# Shaping an antibody against tick salivary cystatin-L

The starting design is an antibody Fv that rests on the strands and neighbouring loops of salivary cystatin-L from Ixodes scapularis, mostly through its heavy chain. All structures here are computer models, and all outcomes are predictions from scoring them, not measurements.

Target sequence: TGVFGGYSERANHQANPEFLNLAHYATSTWSAQQPGKTHFDTVAEVVKVETQVVAGTNYRLTLKVAESTCELTSTYNKDTCLPKADAAHRTCTTVVFENLQGDKSVSPFECEAA

Starting design: VH: QVQLQESGPGLVKPSETLSLTCTVSGFSFVGLELHWVRQAPGKGLEWLGVIFFEGVTDYNTPFTSRLTISVDTSKNQFSLKLSSVTAADTAVYYCARMRVYGLDHWGQGTLVTVSS VL: EIVLTQSPDFQSVTPKEKVTITCRASQSVRSYLHWYQQKPDQSPKLLIKHASTLQSGIPSRFSGSGSGTDFTLTINSLEAEDAATYYCQQDKGGTWTFGQGTKLEIK

Computed backbone of the complex, before any changes:
Amino acid sequence: TGVFGGYSERANHQANPEFLNLAHYATSTWSAQQPGKTHFDTVAEVVKVETQVVAGTNYRLTLKVAESTCELTSTYNKDTCLPKADAAHRTCTTVVFENLQGDKSVSPFECEAA
Amino acid sequence: QVQLQESGPGLVKPSETLSLTCTVSGFSFVGLELHWVRQAPGKGLEWLGVIFFEGVTDYNTPFTSRLTISVDTSKNQFSLKLSSVTAADTAVYYCARMRVYGLDHWGQGTLVTVSS
Amino acid sequence: EIVLTQSPDFQSVTPKEKVTITCRASQSVRSYLHWYQQKPDQSPKLLIKHASTLQSGIPSRFSGSGSGTDFTLTINSLEAEDAATYYCQQDKGGTWTFGQGTKLEIK
Repeated sequence: TGVFGGYSERANHQANPEFLNLAHYATSTWSAQQPGKTHFDTVAEVVKVETQVVAGTNYRLTLKVAESTCELTSTYNKDTCLPKADAAHRTCTTVVFENLQGDKSVSPFECEAA
Repeated sequence: QVQLQESGPGLVKPSETLSLTCTVSGFSFVGLELHWVRQAPGKGLEWLGVIFFEGVTDYNTPFTSRLTISVDTSKNQFSLKLSSVTAADTAVYYCARMRVYGLDHWGQGTLVTVSS
Repeated sequence: EIVLTQSPDFQSVTPKEKVTITCRASQSVRSYLHWYQQKPDQSPKLLIKHASTLQSGIPSRFSGSGSGTDFTLTINSLEAEDAATYYCQQDKGGTWTFGQGTKLEIK
């Protein structure tokens, strides 16, 4: 009964580089699975991070995302896969579940309409 | 497309156990919360409890001794059992999901009447 | 437990008018408050999430505002189809709660 709770917003989330790493992991992973995609999406901004303790941790990420310069045939790299110059930025929310062993799963992104 | 559907007996006798199933489809279970909410005739909404996809549960305080929520991921089914029912448990029972903010998808609801 | 109190319980309204429904929490829920619409014999439908974000597919005449303990749902230019019962709901605490509901009817 003390194992889980509601979501709590992480103050000063920009100071924790692991949240940016999670955001890039979630965005590149999810976009690579979408039909019709030729390029990874990338993270333009981590807007909000919320955490929820379960049997592991749920990270609810609010992100600005854009299509990146990296084709899906390449290896995603957060430092080189930059937003395309003309790419629209969209605000999306997703959940990353990290189990007690450190394995990560990414939920579908829910994005505002363009 | 996301779908939730409640099913189960519409009539339950007092002192017995109410059993319902919510069959889900069209979405990933990652980060999923499956909630049960009920509504007595003419009354408001009452939150019963939640199950996370990994099987952890939390129940509204009045129900902790009588309520069991479970999941069978191989069948895409969530279950609710409420023991020792009385007429006060007569209600429409809903399953609903949350992943991000709010219960964004609800089943159609199923009326359960507790009567002799 | 966090109690949510809505006002009014009931309101008879004229089409095209602005309608305001309030929800007050017994302790701060920050922005973890959501609004639902329920028409007779239907399931609730999410309208506003996280205090002020409009759910996809919901008309722009609906808006939400507030944080902490005081929240408002606004319908700017009521339509006949908006006759329904409206509920606020919080998920800040470990136990989720709904407000008692506000029923809107068309004059």

Numbering is sequential along each chain. Heavy-chain loop CDR-H1 lies along target Ser105 to Pro108, CDR-H2 covers target Phe4, Gln52 and Val54, and CDR-H3 reaches target Glu50, Arg60, Thr93 and Glu110. The light chain meets target Glu9, Lys48 and Glu50.

## Step 1

What happens when CDR-H2 takes heavy-chain Glu54 to Asn and Asp58 to Phe?

The modelled interaction gets stronger, and this becomes the running best. Glu54 rests against target Val54, whereas Asn54 hydrogen-bonds to its backbone. Asp58 contacts target Phe4, while Phe58 spreads across target Gly2 to Gly5. An aromatic ring probably suits this nonpolar stretch better than a charge, though either replacement could supply the gain.

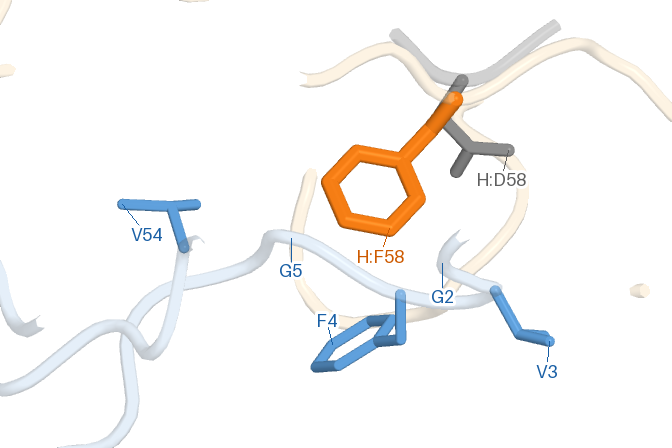
Heavy-chain Asp58 to Phe, with the old side chain gray, the new one orange, and target Gly2 to Gly5 and Val54 blue. Dashes in these pictures mark polar contacts in a single prediction; the text follows the consensus of the predictions, so the two can differ.

## Step 2

How do heavy-chain Val56 to Ala and Phe58 to Gly fare in the same loop?

They score below the running best and are dropped. Ala56 picks up target Phe4, but Gly58 only grazes it, giving up the ring's broad coverage. New contacts from heavy-chain Phe52 apparently cannot compensate.

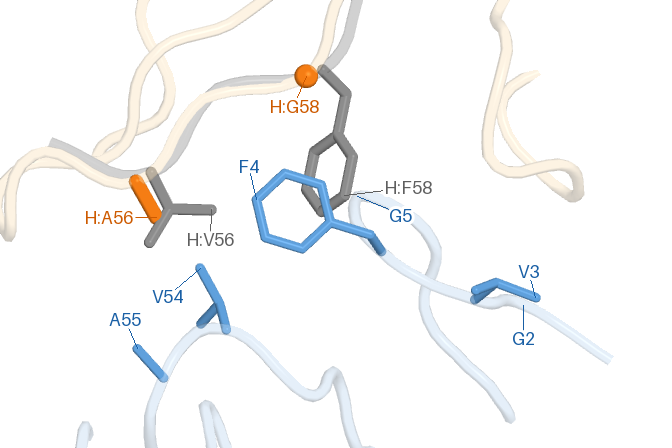
Heavy-chain Phe58 to Gly and Val56 to Ala, beside target Gly2 to Gly5, Val54 and Ala55.

## Step 3

What follows from heavy-chain Val100 to Asn in CDR-H3 and light-chain His50 to Asp in CDR-L2?

The modelled interaction gets far weaker, and neither is kept. No reliable pose emerges, so only the old contacts offer clues. Val100 sits against target Thr93, where a polar amide may fit poorly. His50 hydrogen-bonds to target Lys48, which the shorter Asp might miss despite its favorable charge.

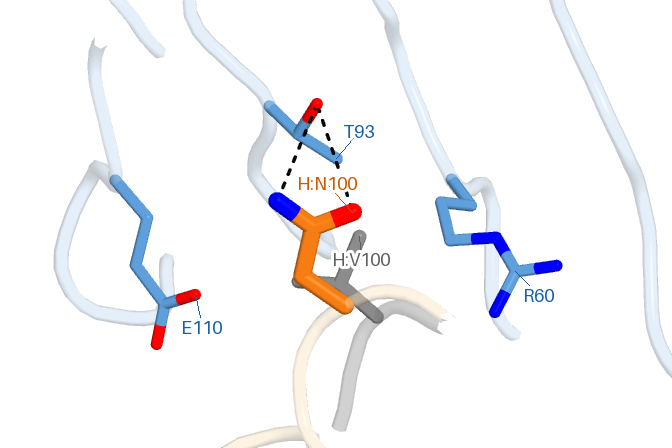
Heavy-chain Val100 to Asn, near target Arg60, Thr93 and Glu110.

## Step 4

What do heavy-chain Ser28 to Met in CDR-H1 and Tyr101 to Gln in CDR-H3 do?

The score is about level, and the running best stands. Met28 loses serine's contact with target Pro108, and Gln101 lacks tyrosine's hydrogen bonds to target Lys48 and Glu50. The pose shifts, however, bringing heavy-chain Phe27 and Phe29 onto target Pro108, which may offset the losses.

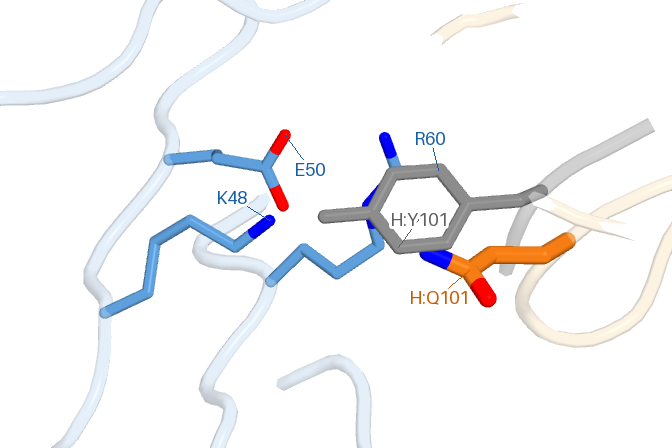
Heavy-chain Tyr101 to Gln, near target Lys48, Glu50 and Arg60.

## Step 5

How does CDR-H2 respond to heavy-chain Asn54 to Leu and Phe58 to Thr?

The design scores far below the running best and is set aside. Its placement is uncertain, but leucine's side chain cannot hydrogen-bond to the target Val54 backbone, and threonine is probably too small to cover target Gly2 to Gly5.

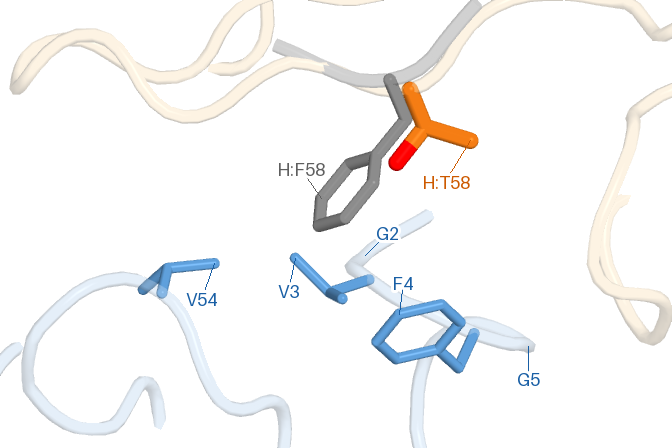
Heavy-chain Phe58 to Thr, beside target Gly2 to Gly5 and Val54.

## Step 6

What comes of heavy-chain Gly31 to Trp in CDR-H1 and light-chain Gly93 to Phe in CDR-L3?

The modelled interaction weakens, so both glycines stay. Neither glycine touches much, whereas Trp31 covers target Ser105 to Pro108 and Phe93 reaches target Val3. Yet heavy-chain Ser28 and Val30 lose contacts along the stretch that Trp31 occupies, suggesting that the new ring displaces its neighbours.

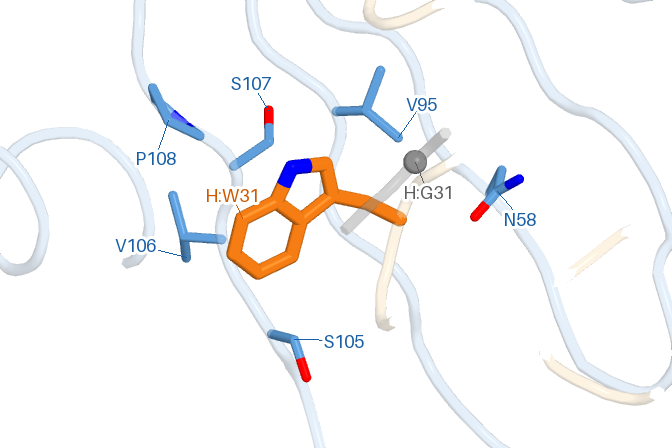
Heavy-chain Gly31 to Trp, near target Val95 and Ser105 to Pro108.

## Step 7

Where do heavy-chain Phe52 to Asn in CDR-H2 and Val100 to Thr in CDR-H3 lead?

They score far below the running best and are discarded, with no dependable pose to inspect. Phe52 lies against target Gln52 and Val54, and Val100 against target Thr93. Making both side chains polar plausibly undermines that packing, even though threonine keeps valine's shape.

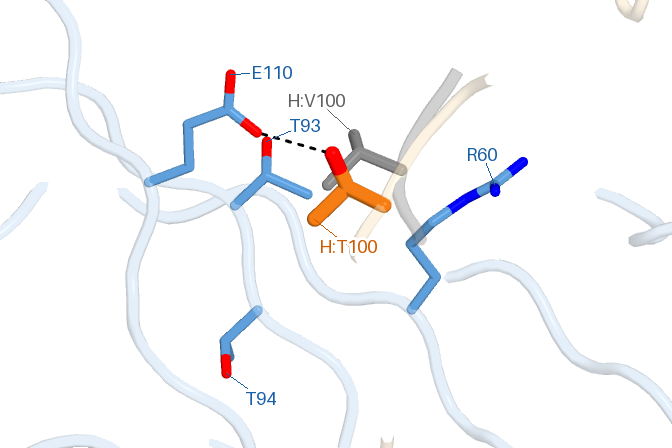
Heavy-chain Val100 to Thr, near target Arg60, Thr93, Thr94 and Glu110.

## Step 8

What about heavy-chain Phe58 to Ala with light-chain Tyr32 to Asn and Gly94 to Trp?

The modelled interaction becomes much weaker, and none is retained. The antibody cannot be placed with confidence. Likely costs are the ring over target Phe4 and the hydrogen bonds from Tyr32, in CDR-L1, to target Glu50 and the Glu9 backbone. The effect of Trp94 in CDR-L3 is unclear.

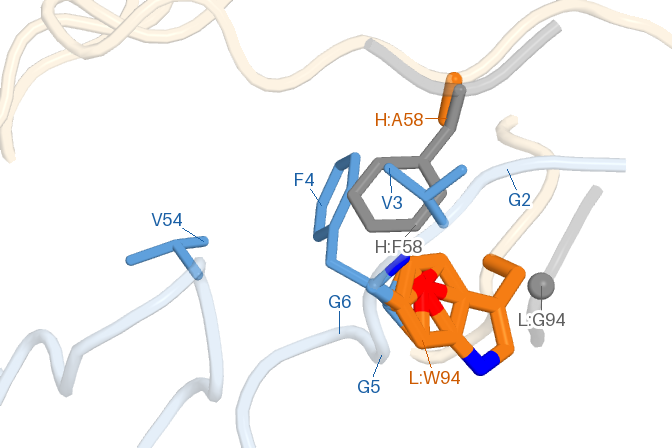
Heavy-chain Phe58 to Ala and light-chain Gly94 to Trp, beside target Gly2 to Gly6 and Val54.

## Step 9

How do heavy-chain Val30 to Pro and Val100 to Ile fare with light-chain Thr95 to Leu?

They score far above the running best, and all are carried forward. Ile100 keeps the hydrogen bond from its backbone to target Arg60 and extends its packing from target Thr93 to Glu110. In CDR-H1, Pro30 trades target Ser105 to Ser107 for Phe97, while heavy-chain Phe29 gains target Val95, Phe97 and Ser105. Leu95, in CDR-L3, makes no lasting contact. A stiffer loop and fuller nonpolar packing may both contribute.

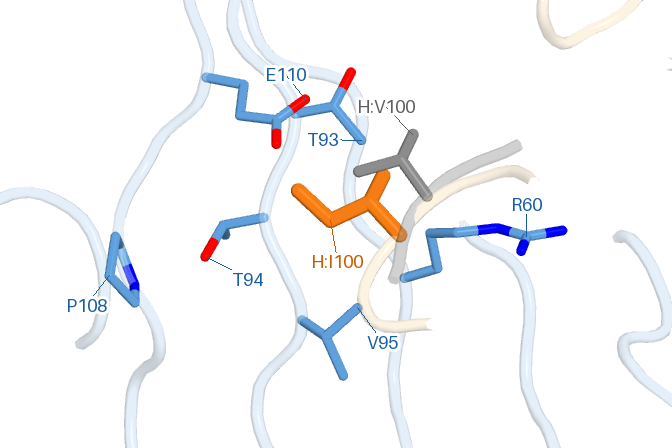
Heavy-chain Val100 to Ile, near target Arg60, Thr93 to Val95 and Glu110.

## Step 10

What is the effect of heavy-chain Asn54 to Val and light-chain Gly94 to Val?

The score hardly moves, and neither is adopted. Heavy-chain Val54 exchanges the hydrogen bond to the target backbone for packing against target Phe97, and light-chain Val94 settles on target Gly5. That bond appears replaceable when other contacts form.

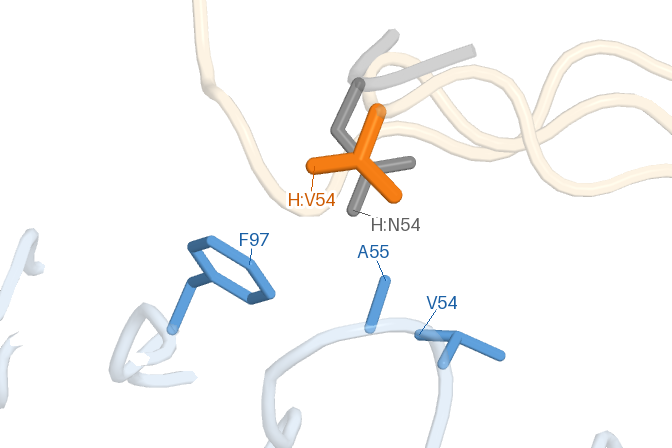
Heavy-chain Asn54 to Val, beside target Val54, Ala55 and Phe97.

## Step 11

What happens with heavy-chain Ser28 to Ile in CDR-H1 and light-chain Gln55 to His in CDR-L2?

The modelled interaction gets slightly stronger, and both join the running best. Neither position steadily touches the target before or after, and heavy-chain Phe29 loses target Ser105 and Val106. The contacts do not explain this gain.

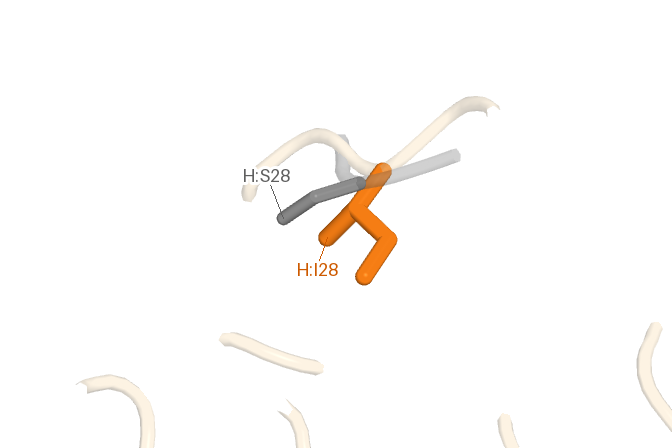
Heavy-chain Ser28 to Ile, with no target residue close enough to draw.

## Step 12

How do heavy-chain Leu32 to Asp in CDR-H1 and light-chain Arg30 to Ser in CDR-L1 compare?

They score slightly above the running best and are kept. Asp32 only brushes target Ser107, and Ser30 gives up arginine's salt bridge to target Glu9. Heavy-chain Phe29 moves from target Val95 to Pro108. No clear cause emerges, but the salt bridge seems dispensable.

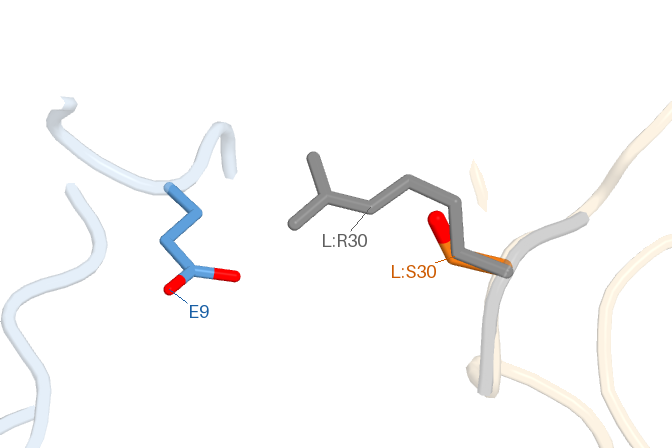
Light-chain Arg30 to Ser, beside target Glu9.

## Step 13

What results from heavy-chain Phe58 to Ala and Ile100 to Phe with light-chain Gly94 to Trp?

The modelled interaction is slightly weaker, so the running best holds. Ala58 loses target Phe4 and Val54, while Phe100 keeps isoleucine's contacts and adds target Val95. Trp94 covers target Val3 to Gly6 and hydrogen-bonds to the backbone there, perhaps partly standing in for the missing ring.

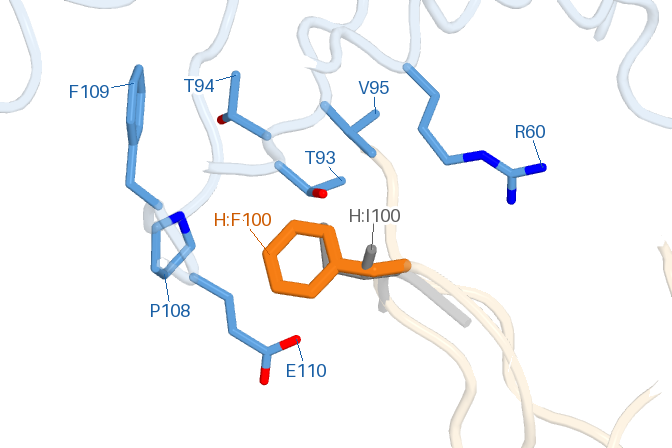
Heavy-chain Ile100 to Phe, near target Arg60, Thr93 to Val95 and Pro108 to Glu110.

## Step 14

What do heavy-chain Phe58 to Leu in CDR-H2 and Arg99 to Gly in CDR-H3 bring?

The pair scores far below the running best and is dropped. Leu58 still meets target Phe4 but swaps target Val54 for Gly5. Gly99 loses arginine's packing against target Pro108, and the salt bridge from light-chain Lys49 to target Glu110 disappears. Glycine may also loosen CDR-H3, though the two effects cannot be separated.

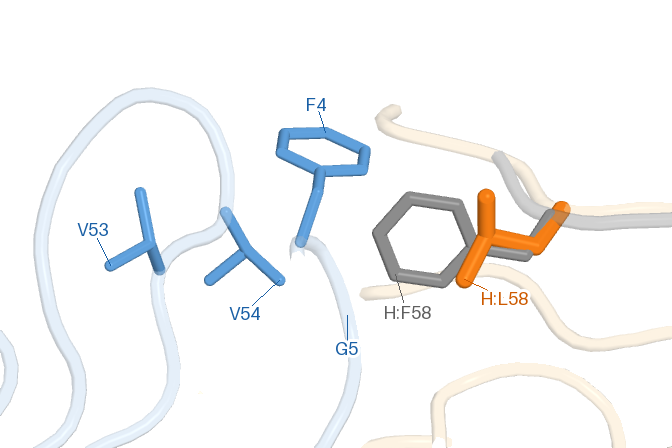
Heavy-chain Phe58 to Leu, beside target Phe4, Gly5, Val53 and Val54.

## Step 15

How do light-chain His50 to Gln and Gly94 to Ser turn out?

The modelled interaction is essentially unchanged, and neither is taken up. Gln50 loses the hydrogen bond to target Lys48, while Ser94 gains one to the target Phe4 backbone. These may simply cancel.

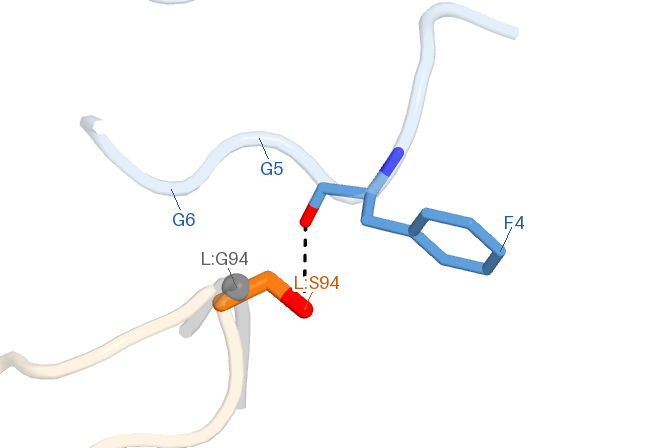
Light-chain Gly94 to Ser, beside target Phe4, Gly5 and Gly6.

## Step 16

What follows from heavy-chain Phe58 to Ala and Ile100 to Leu?

The design scores below the running best and is not kept. Leu100 reproduces isoleucine's contacts, while Ala58 keeps target Phe4 but loses target Val54. The missing ring is the likelier cause, although leucine's different branching could matter.

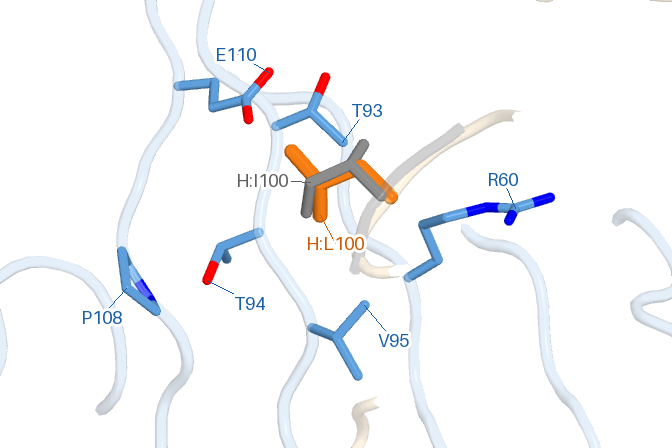
Heavy-chain Ile100 to Leu, near target Arg60, Thr93 to Val95 and Glu110.

## The overall best and what the target wants

The design from step 12 is the overall best, scoring far above the start with a confidently modelled interface. It carries the replacements from steps 1, 9, 11 and 12.

Final design: VH: QVQLQESGPGLVKPSETLSLTCTVSGFIFPGDELHWVRQAPGKGLEWLGVIFFNGVTFYNTPFTSRLTISVDTSKNQFSLKLSSVTAADTAVYYCARMRIYGLDHWGQGTLVTVSS VL: EIVLTQSPDFQSVTPKEKVTITCRASQSVSSYLHWYQQKPDQSPKLLIKHASTLHSGIPSRFSGSGSGTDFTLTINSLEAEDAATYYCQQDKGGLWTFGQGTKLEIK

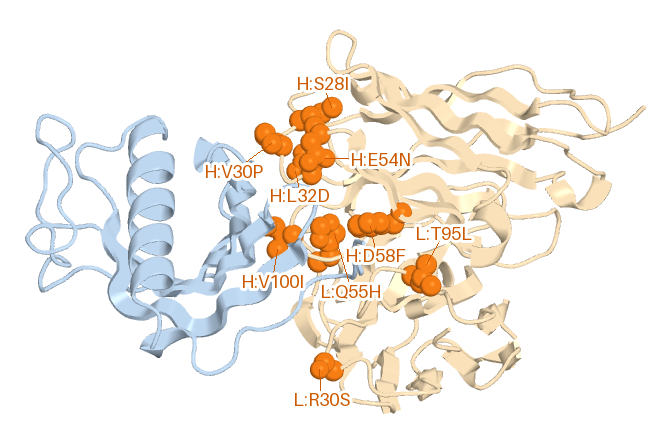
The final complex, with the target pale blue, the binder pale orange and side chains that differ from the start as orange spheres.

Replacements always come in groups here, so preferences at single positions are inferences. The predictions favor aromatic cover over target Phe4 and Val54, supplied by heavy-chain Phe58 and Phe52. They favor a nonpolar side chain at heavy-chain position 100, with Ile in the best combination, and heavy-chain Pro30 against target Phe97. Heavy-chain Arg99 against target Pro108 and light-chain Tyr32 bonded to target Glu50 also look worth keeping.

Hydrogen bonds from heavy-chain Asn54 and Tyr101 and light-chain His50 appear tradable for other contacts. The predictions disfavor shrinking heavy-chain Phe58, making heavy-chain positions 52 and 100 polar, putting glycine at heavy-chain position 99, and adding bulk that displaces existing contacts.